Tuning a minibinder against a DUF1934 protein

The surface this binder covers is built mostly from beta strands, with greasy leucines, a valine and a methionine set among polar side chains and acidic loops along the edges. It belongs to a DUF1934 domain-containing protein from Bacillota.

The target sequence, possibly one domain of the full protein: MEGNVKVHVESRTRLPDMEDVLHFRGSGTLERTPSGWQLRYQARSDEDGSLMTSELWLEDCGCVTLRSGNSYRMRLDPAAPTALHLPTEEGVLALDVAAHELLWELEQEEQGHITLDYSLHMGQTPVSALTVRLELYQE

The starting design, a 65-residue minibinder: MKSPKESRKEFKKKIKEDLKKMLKKYKEKKKEAKKNGDSEELEKLFKKLIKMLAAYIIFLIHFGQ

Predicted structure:
């Protein structure tokens, strides 16, 4: 599927003692590229209406690059840990990203899905595990 | 009623303030534990600090700085 899409996002975050789920709904564009897929979208949080602008590059090789607006860029590589540099008002936080399962099915015409399963560490210390699911609908 | 952007800023400020207080408490307890050789309470405090830092990081992942 290519072109204008509606996007539903479920971001599930796990910590040792708790789990939280955030939902975003919006729209964007999905393109087939020579090396994979590119999704660009804007969505609003169901919880408070906050706008998120995001871009995903899904490589046929199995890697994913995520850009969140002008905030950060994160590479997910199932074969090796990657670095995430997260800007804050006090400076840049350095995190290690371990990708677990990165799957997408976008060849169908009416509906597609993407699952990104990864965890964040600060040095040897686990921070969180995230499972992000995107459902895409042809407009 | 506050706009989503205003609520997000206030929530971020609260997390940052709580994290700063916990970090200060951790540093003070670390000095005390070095003196006394007692690491059990320090480890418990460290786990709390990591949990609070994780919440801040997850907020930044979804909503930005």
């Amino acid at each position: 599927m290519e072109g204008n899409v509606k996007v539903h996002v479920e971001s599930r975050t796990r910590l040792p003692d708790m789990e939280d789920v955030l939902h975003f709904r919006g729209s964007g564009t999905l393109e087939r590229t020579p090396s994979g897929w590119q999704l660009r979208y804007q969505a609003r949080s169901d919880e408070d209406g906050s706008l998120m602008t995001s871009e995903l590059w899904l490589e046929d090789c199995g890697c994913v690059t995520l850009r969140s607006g002008n905030s950060y860029r994160m590479r997910l590589d199932p074969a090796a840990p990657t670095a995430l540099h997260l800007p804050t008002e006090e400076g840049v936080l350095a995190l290690d990203v371990a990708a677990h399962e990165l799957l997408w099915e976008l060849e169908q015409e009416e509906q597609g899905h993407i699952t990104l399963d990864y965890s964040l560490h600060m040095g040897q210390t686990p921070v969180s595990a995230l499972t992000v699911r995107l459902e895409l609908y042809q407009e | 009623m506050k706009s989503p952007k205003e609520s997000r800023k206030e929530f971020k400020k609260k997390i940052k303030e709580d994290l700063k207080k916990m970090l200060k408490k951790y540093k003070e307890k670390k000095k005390e534990a070095k003196k006394n050789g007692d690491s059990e309470e320090l480890e418990k405090l460290f786990k709390k600090l990591i949990k609070m830092l994780a919440a801040y990081i997850i907020f930044l992942i979804h909503f930005g700085q």

The binder's second helix lies against the strands, its first helix reaches the acidic loops, and a short tail follows the second helix. In each round, a script mutates the best design so far, which we call the reference. All structures and outcomes here are computed, and none has been checked by experiment.

Round 1 makes Ile58Tyr, which is predicted to be helpful. In the second helix, isoleucine rests on the target's Thr13, Ser128 and Leu130. Tyrosine keeps Thr13 but turns toward Leu22 and Asp20, hydrogen bonding to the aspartate. A ring tipped with a hydroxyl plausibly suits this partly greasy, partly charged spot. The mutant becomes the reference.

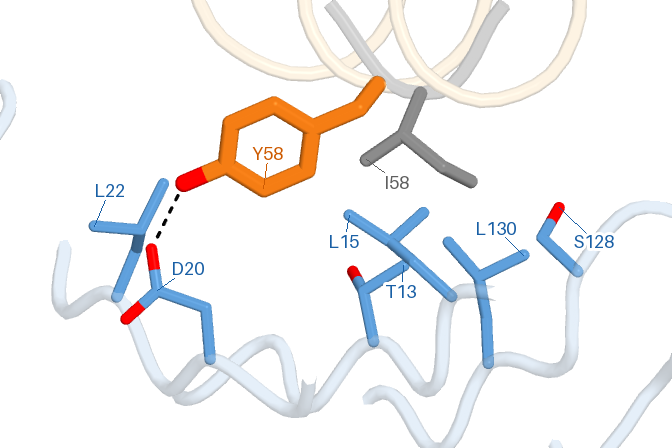
Ile58Tyr, with the old side chain in gray, the new one in orange and target residues, including Thr13, Asp20 and Leu22, in blue. Only one of the repeated predictions is pictured each time, with dashes for its possible hydrogen bonds; the text follows the consensus of the predictions, so the two can differ.

Round 2 tries Phe63Leu and comes out far behind in the prediction. At the start of the tail, phenylalanine lies against the target's Leu22 and Asp48, whereas leucine only grazes Asp48 and Ser50. The binder's Gln65 also loses its contacts. The smaller side chain seems unable to span the distance to Leu22.

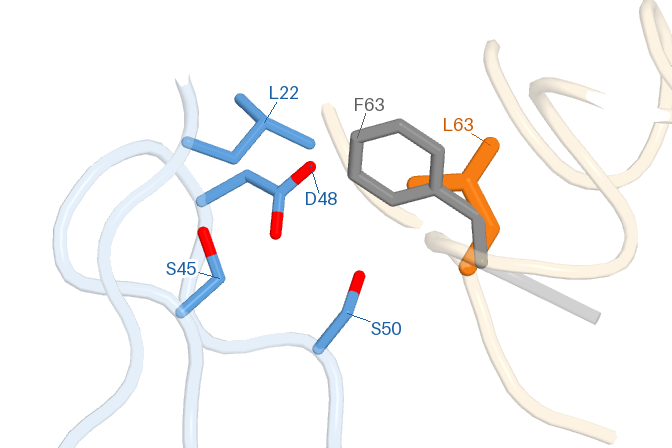
Phe63Leu near the target's Leu22, Asp48 and Ser50.

In round 3, Tyr58Phe is predicted to be very harmful. The ring still meets the target's Thr13, Asp20 and Leu22, but the hydrogen bond to Asp20 goes, and the binder's Gln65 again lets go. Since the two side chains differ only by a hydroxyl, that bond probably matters a great deal. Without it, a charged group faces a nonpolar ring.

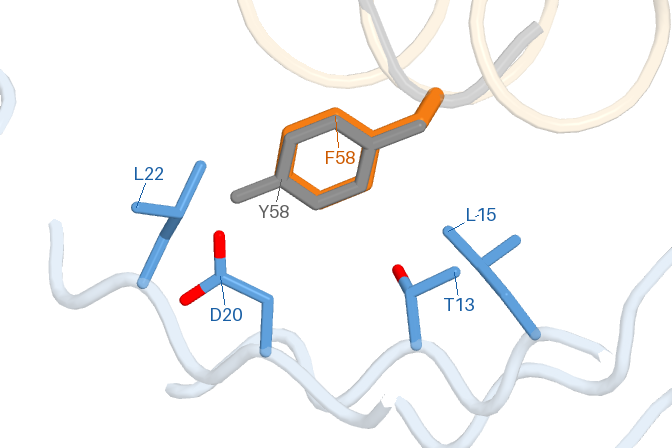
Tyr58Phe beside the target's Thr13, Asp20 and Leu22.

Phe46Tyr + Leu53Pro, in round 4, falls far behind in the prediction. In the reference, Phe46 touches the target's Thr125, and Leu53 sits on the hydrophobic patch of Leu93, Met122 and Val127. The mutant cannot be placed reliably on the target. Proline is the likelier cause, as it lacks the backbone NH a helix needs, though this pair cannot separate the two effects.

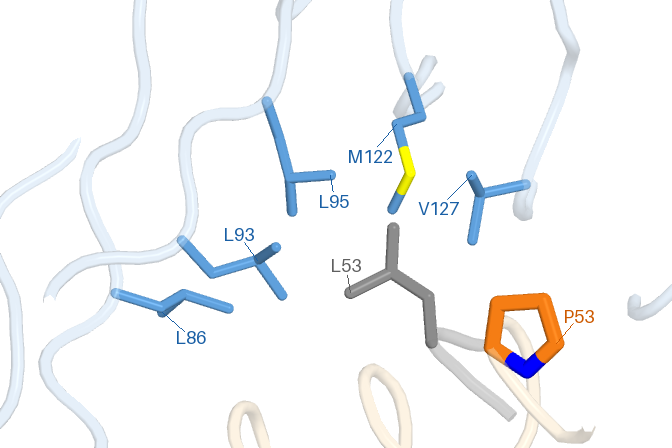
Leu53Pro with the target's Leu93, Met122 and Val127.

Round 5 brings Tyr56Leu + Tyr58Ile, a combination predicted to be strongly harmful. Before the change, binder Tyr56 leans on the target's Leu86 while Tyr58 bonds to Asp20; afterward, no dependable arrangement emerges. Returning to isoleucine undoes the first round's gain, and shrinking position 56 may add to the damage.

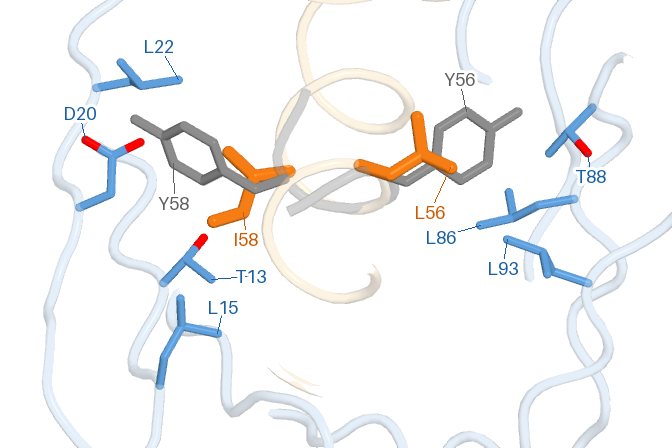
Tyr56Leu + Tyr58Ile among the target's Thr13, Asp20, Leu22 and Leu86.

Round 6 tests Lys20His, which is predicted to be harmless, with no real gain. This first-helix position lies against the target's Glu89 and Glu90 in both versions. Lysine's salt bridge to Glu89 gives way to a histidine hydrogen bond to Glu90, suggesting that this acidic loop does not require a positive charge here.

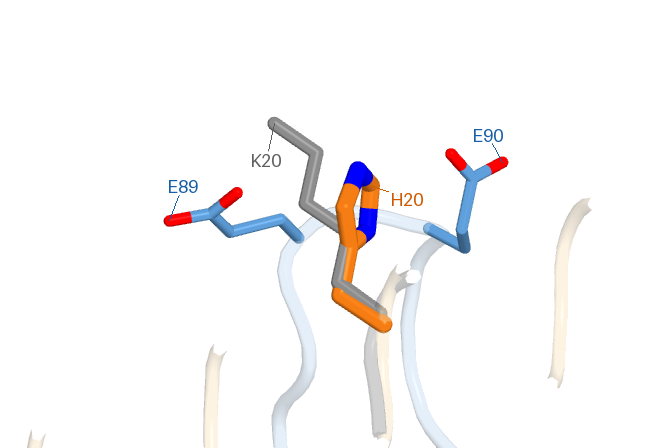
Lys20His next to the target's Glu89 and Glu90.

With Leu23Gln + Lys24Gln, round 7 comes out about level in the prediction. Both original side chains touch the target's Glu90, and neither glutamine keeps a lasting contact. Meanwhile, binder Lys16 gains a salt bridge to Glu89, and Lys20 switches its own to Glu90. Neighboring lysines may be making up the loss. The reference stays.

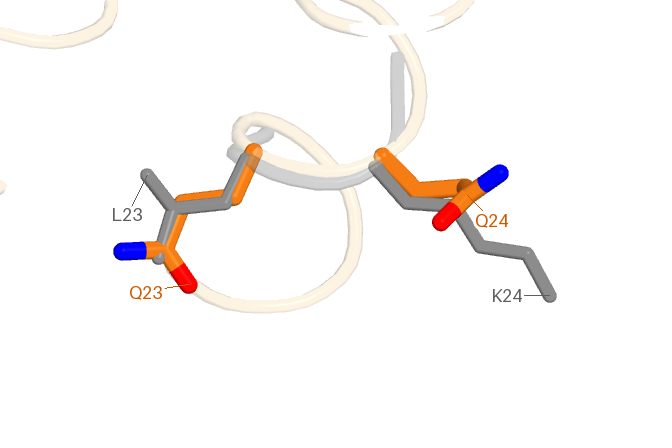
Leu23Gln + Lys24Gln, with the old binder laid onto the new pose and no target residue near enough to draw.

Gln65Asn, in round 8, makes little predicted difference. The terminal glutamine touches the target's Met52 and Thr53 and hydrogen bonds to Ser68 and the Thr53 backbone. The shorter asparagine holds on to nothing consistently. These bonds therefore appear dispensable, and their loss is unlikely to explain rounds 2 and 3.

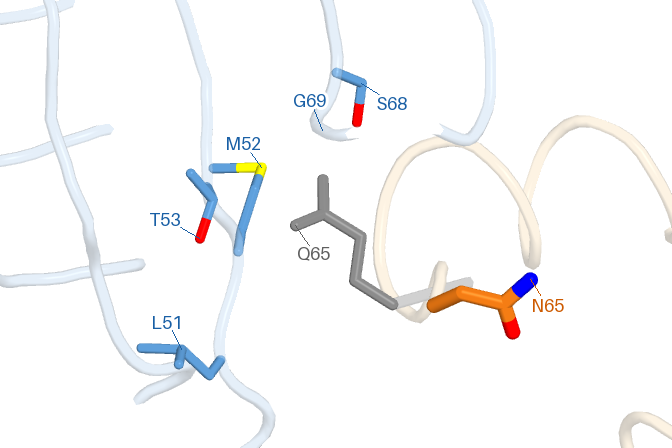
Gln65Asn near the target's Met52, Thr53 and Ser68.

Round 9 pairs Lys20Asn + Ala54Gly and comes out ahead in the prediction. Asparagine replaces the salt bridge to the target's Glu89 with a hydrogen bond to its backbone. Alanine touches the target's Pro16 and Val127, while glycine only brushes Leu15 and Val127. Elsewhere, binder Leu53 gains contact with Leu95, and Lys27 with Glu90. Removing a methyl group might let the helix settle differently, but neither mutation can be credited alone. Both enter the reference.

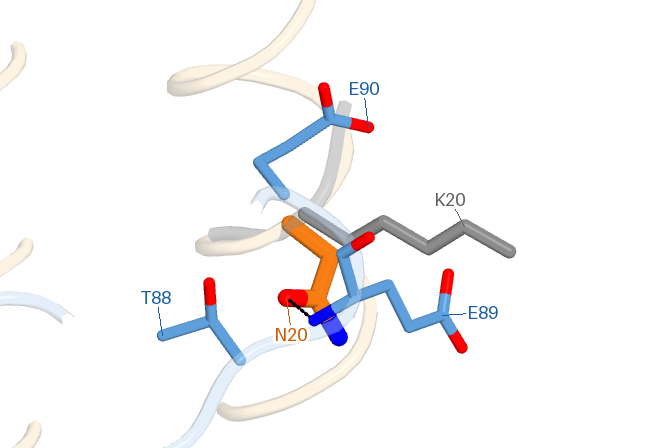
Lys20Asn beside the target's Thr88, Glu89 and Glu90.

In round 10, Lys51His is predicted to be harmless and is not kept. Lysine, on the second helix, is only just within reach of the target's Asp17, and histidine rests on Pro16 instead. Neither contact at this rim of the interface seems to count for much.

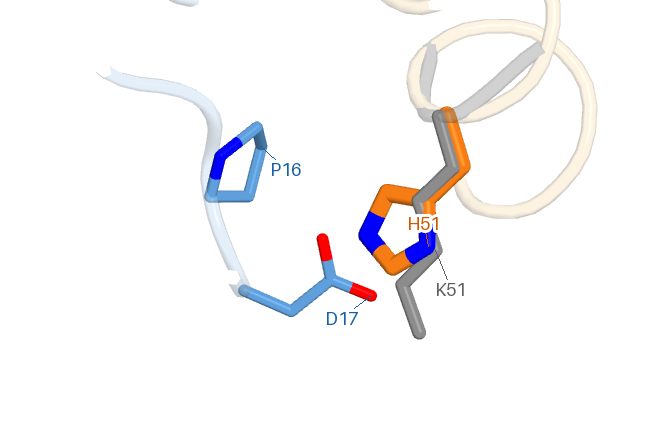
Lys51His with the target's Pro16 and Asp17.

Round 11 introduces Asn20Arg + His62Thr, and the prediction puts it far behind. Arginine restores a salt bridge to the target's Glu89. At the end of the second helix, histidine hydrogen bonds to the target's Ser11 and touches Leu22 and Phe24, but threonine retains only Leu22. Given how tolerant position 20 has been, suspicion falls on the short, branched threonine, although it is not tested alone.

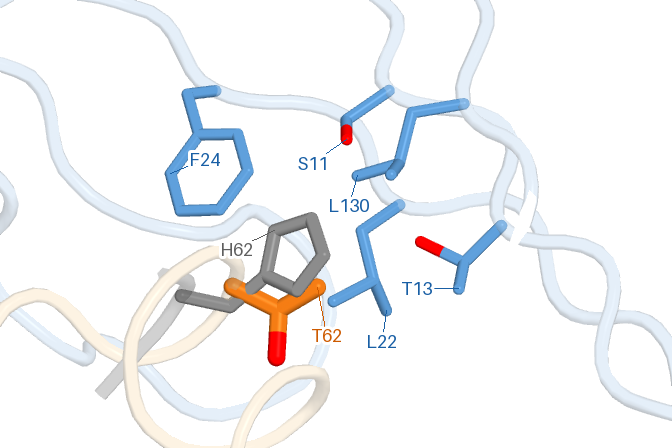
His62Thr near the target's Ser11, Leu22 and Phe24.

Arg8Tyr + His62Trp, in round 12, is predicted to do serious harm. In the first helix, arginine hardly reaches the target's Asp48 and Ser50, while tyrosine settles against Asp48. Tryptophan keeps Leu22 but gives up Ser11 and Phe24, bonding to Asp48 instead. Binder Phe63 loses its hold on Leu22, and Ile57 on Leu95. The large ring may be crowding its neighbors, though the tyrosine could contribute.

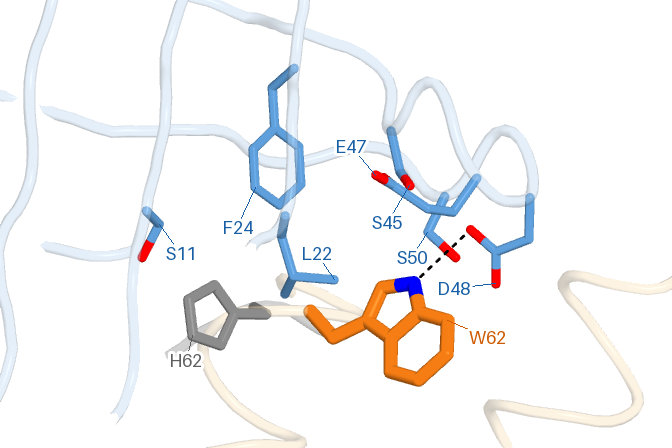
His62Trp among the target's Ser11, Leu22, Phe24 and Asp48.

Round 13 makes Tyr58Val + Gln65His and comes out behind in the prediction. Valine keeps the target's Thr13 but loses Leu22 and the bond to Asp20. Histidine gives up the glutamine's hydrogen bonds and only skims Asn70 and Ser71. New bonds from the binder backbone at Leu60 and Ile61 to the target's Ser68 evidently do not compensate. The missing tyrosine is the probable cause, but the contacts leave unclear why this setback is milder than with phenylalanine.

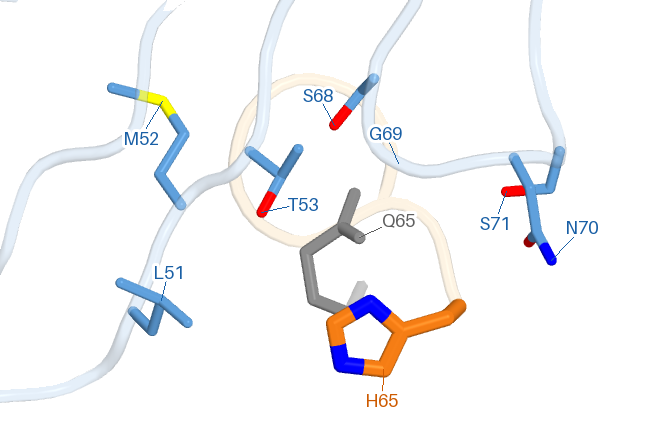
Gln65His near the target's Met52, Ser68, Asn70 and Ser71.

In round 14, His62Asn + Gly64Pro is predicted to be helpful. Asparagine loses histidine's contact with the target's Phe24, but keeps Leu22 and hydrogen bonds to both Ser11 and Thr13. Its amide can donate and accept, a good match for neighboring hydroxyls. In the tail, glycine only grazes the target's Ser71, whereas proline rests on Met52 and may stiffen the chain. Either change could drive the gain, and both join the reference.

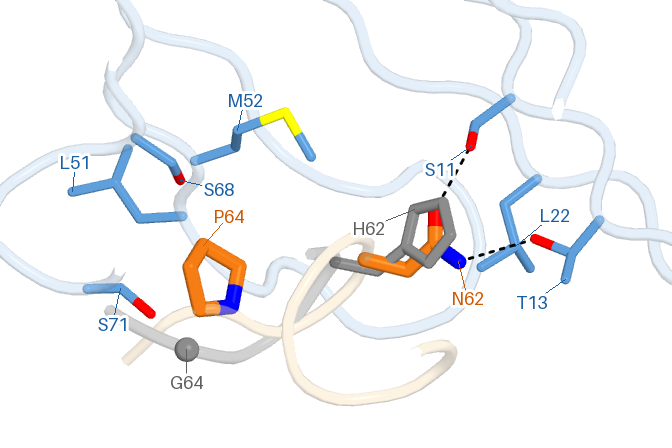
His62Asn + Gly64Pro with the target's Ser11, Thr13, Leu22 and Met52.

Round 15 tries Leu49Gln + Asn62Gly, which lands far behind in the prediction. The reference has Leu49 on the target's Met122 and Asn62 bonded to Ser11 and Thr13; the mutant has no trustworthy placement. It makes a greasy contact polar and removes a hydrogen-bonding side chain, and either loss could be responsible.

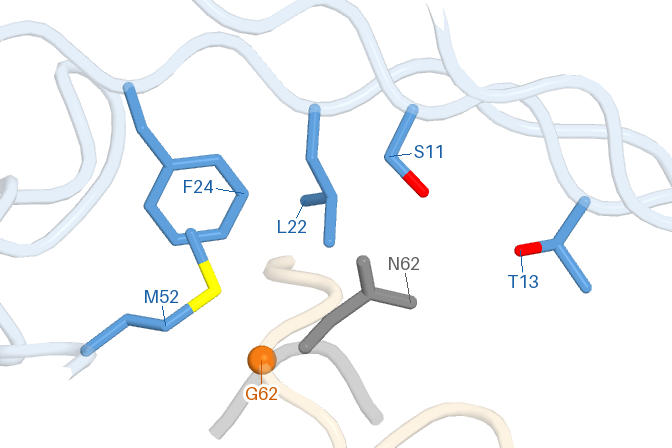
Asn62Gly beside the target's Ser11, Thr13 and Leu22.

Ala55Leu + Gln65Asn, in round 16, is predicted to be harmless and leaves the reference in place. Position 55 only brushes the target's Leu15 with either side chain, so the added bulk finds little use. Glutamine now rests on the target's Leu51, and asparagine bonds to that residue's backbone, another sign of an accommodating tail tip.

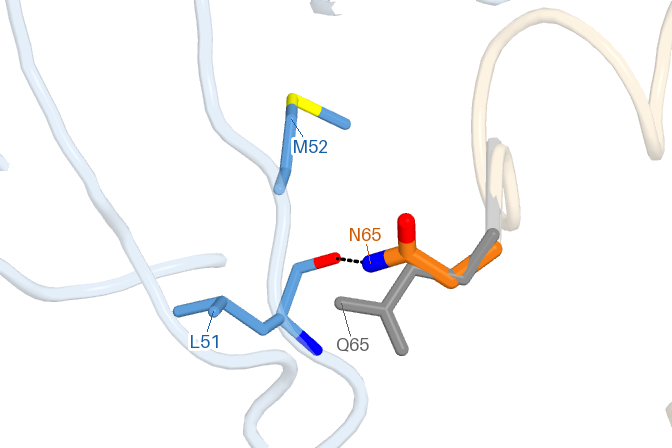
Gln65Asn next to the target's Leu51 and Met52.

Round 17 tests Leu53Pro alone, and it is predicted to be severely harmful. Leucine nestles against the target's Leu93, Leu95 and Val127, while the proline version yields no convincing complex. Proline probably distorts the helix as well as stripping away that packing. It could account for round 4 by itself, leaving the effect of Phe46Tyr unknown.

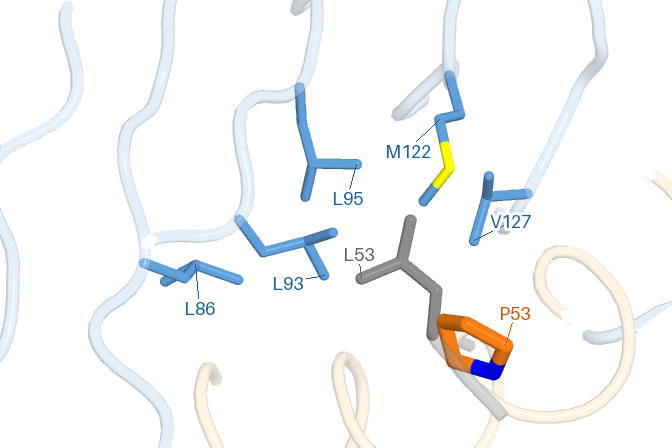
Leu53Pro with the target's Leu93, Leu95 and Val127.

The best design overall comes from round 14 and carries Lys20Asn + Ala54Gly + Ile58Tyr + His62Asn + Gly64Pro. It comes out far ahead of the start in the prediction, with a confidently modelled interface.

Its sequence: MKSPKESRKEFKKKIKEDLNKMLKKYKEKKKEAKKNGDSEELEKLFKKLIKMLGAYIYFLINFPQ

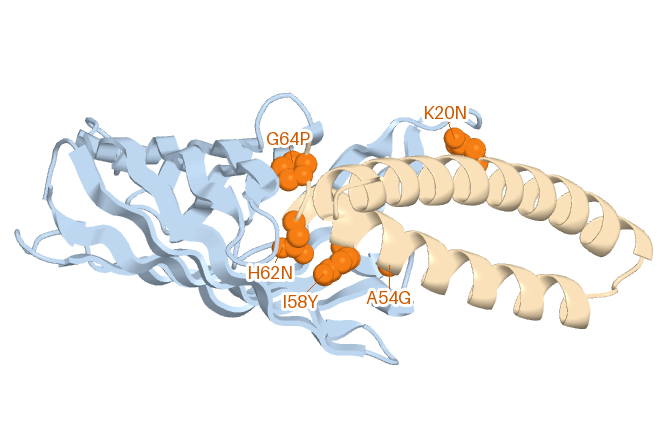
The final complex, with the target in pale blue, the binder in pale orange and the side chains that differ from the start as orange spheres.

For this target, the predictions favor an unbroken helix laying hydrophobic side chains across the strands. Binder Phe46, Leu49, Ile50, Leu53 and Ile57 together cover the target's Leu86, Leu93, Leu95, Leu120, Met122 and Val127, while Leu60 and Ile61 meet Tyr72. Most of these are not mutated individually, so their role is inferred mainly from the modelled structure.

Around the target's Leu22, the predictions are specific. They favor tyrosine at binder position 58, with its hydroxyl reaching Asp20, and phenylalanine over leucine at 63. At 62, they favor a side chain that hydrogen bonds to the target's Ser11, as histidine and asparagine do. Asn62 with Pro64, and Asn20 with Gly54, are supported only as pairs.

Binder positions 20, 23, 24, 51, 55 and 65 appear more forgiving, and salt bridges to the target's Glu89 and Glu90 seem replaceable. The changes to avoid, by these predictions, are proline at 53, loss of the tyrosine at 58, leucine at 63 and, on the evidence of paired mutations, threonine, tryptophan or glycine at 62.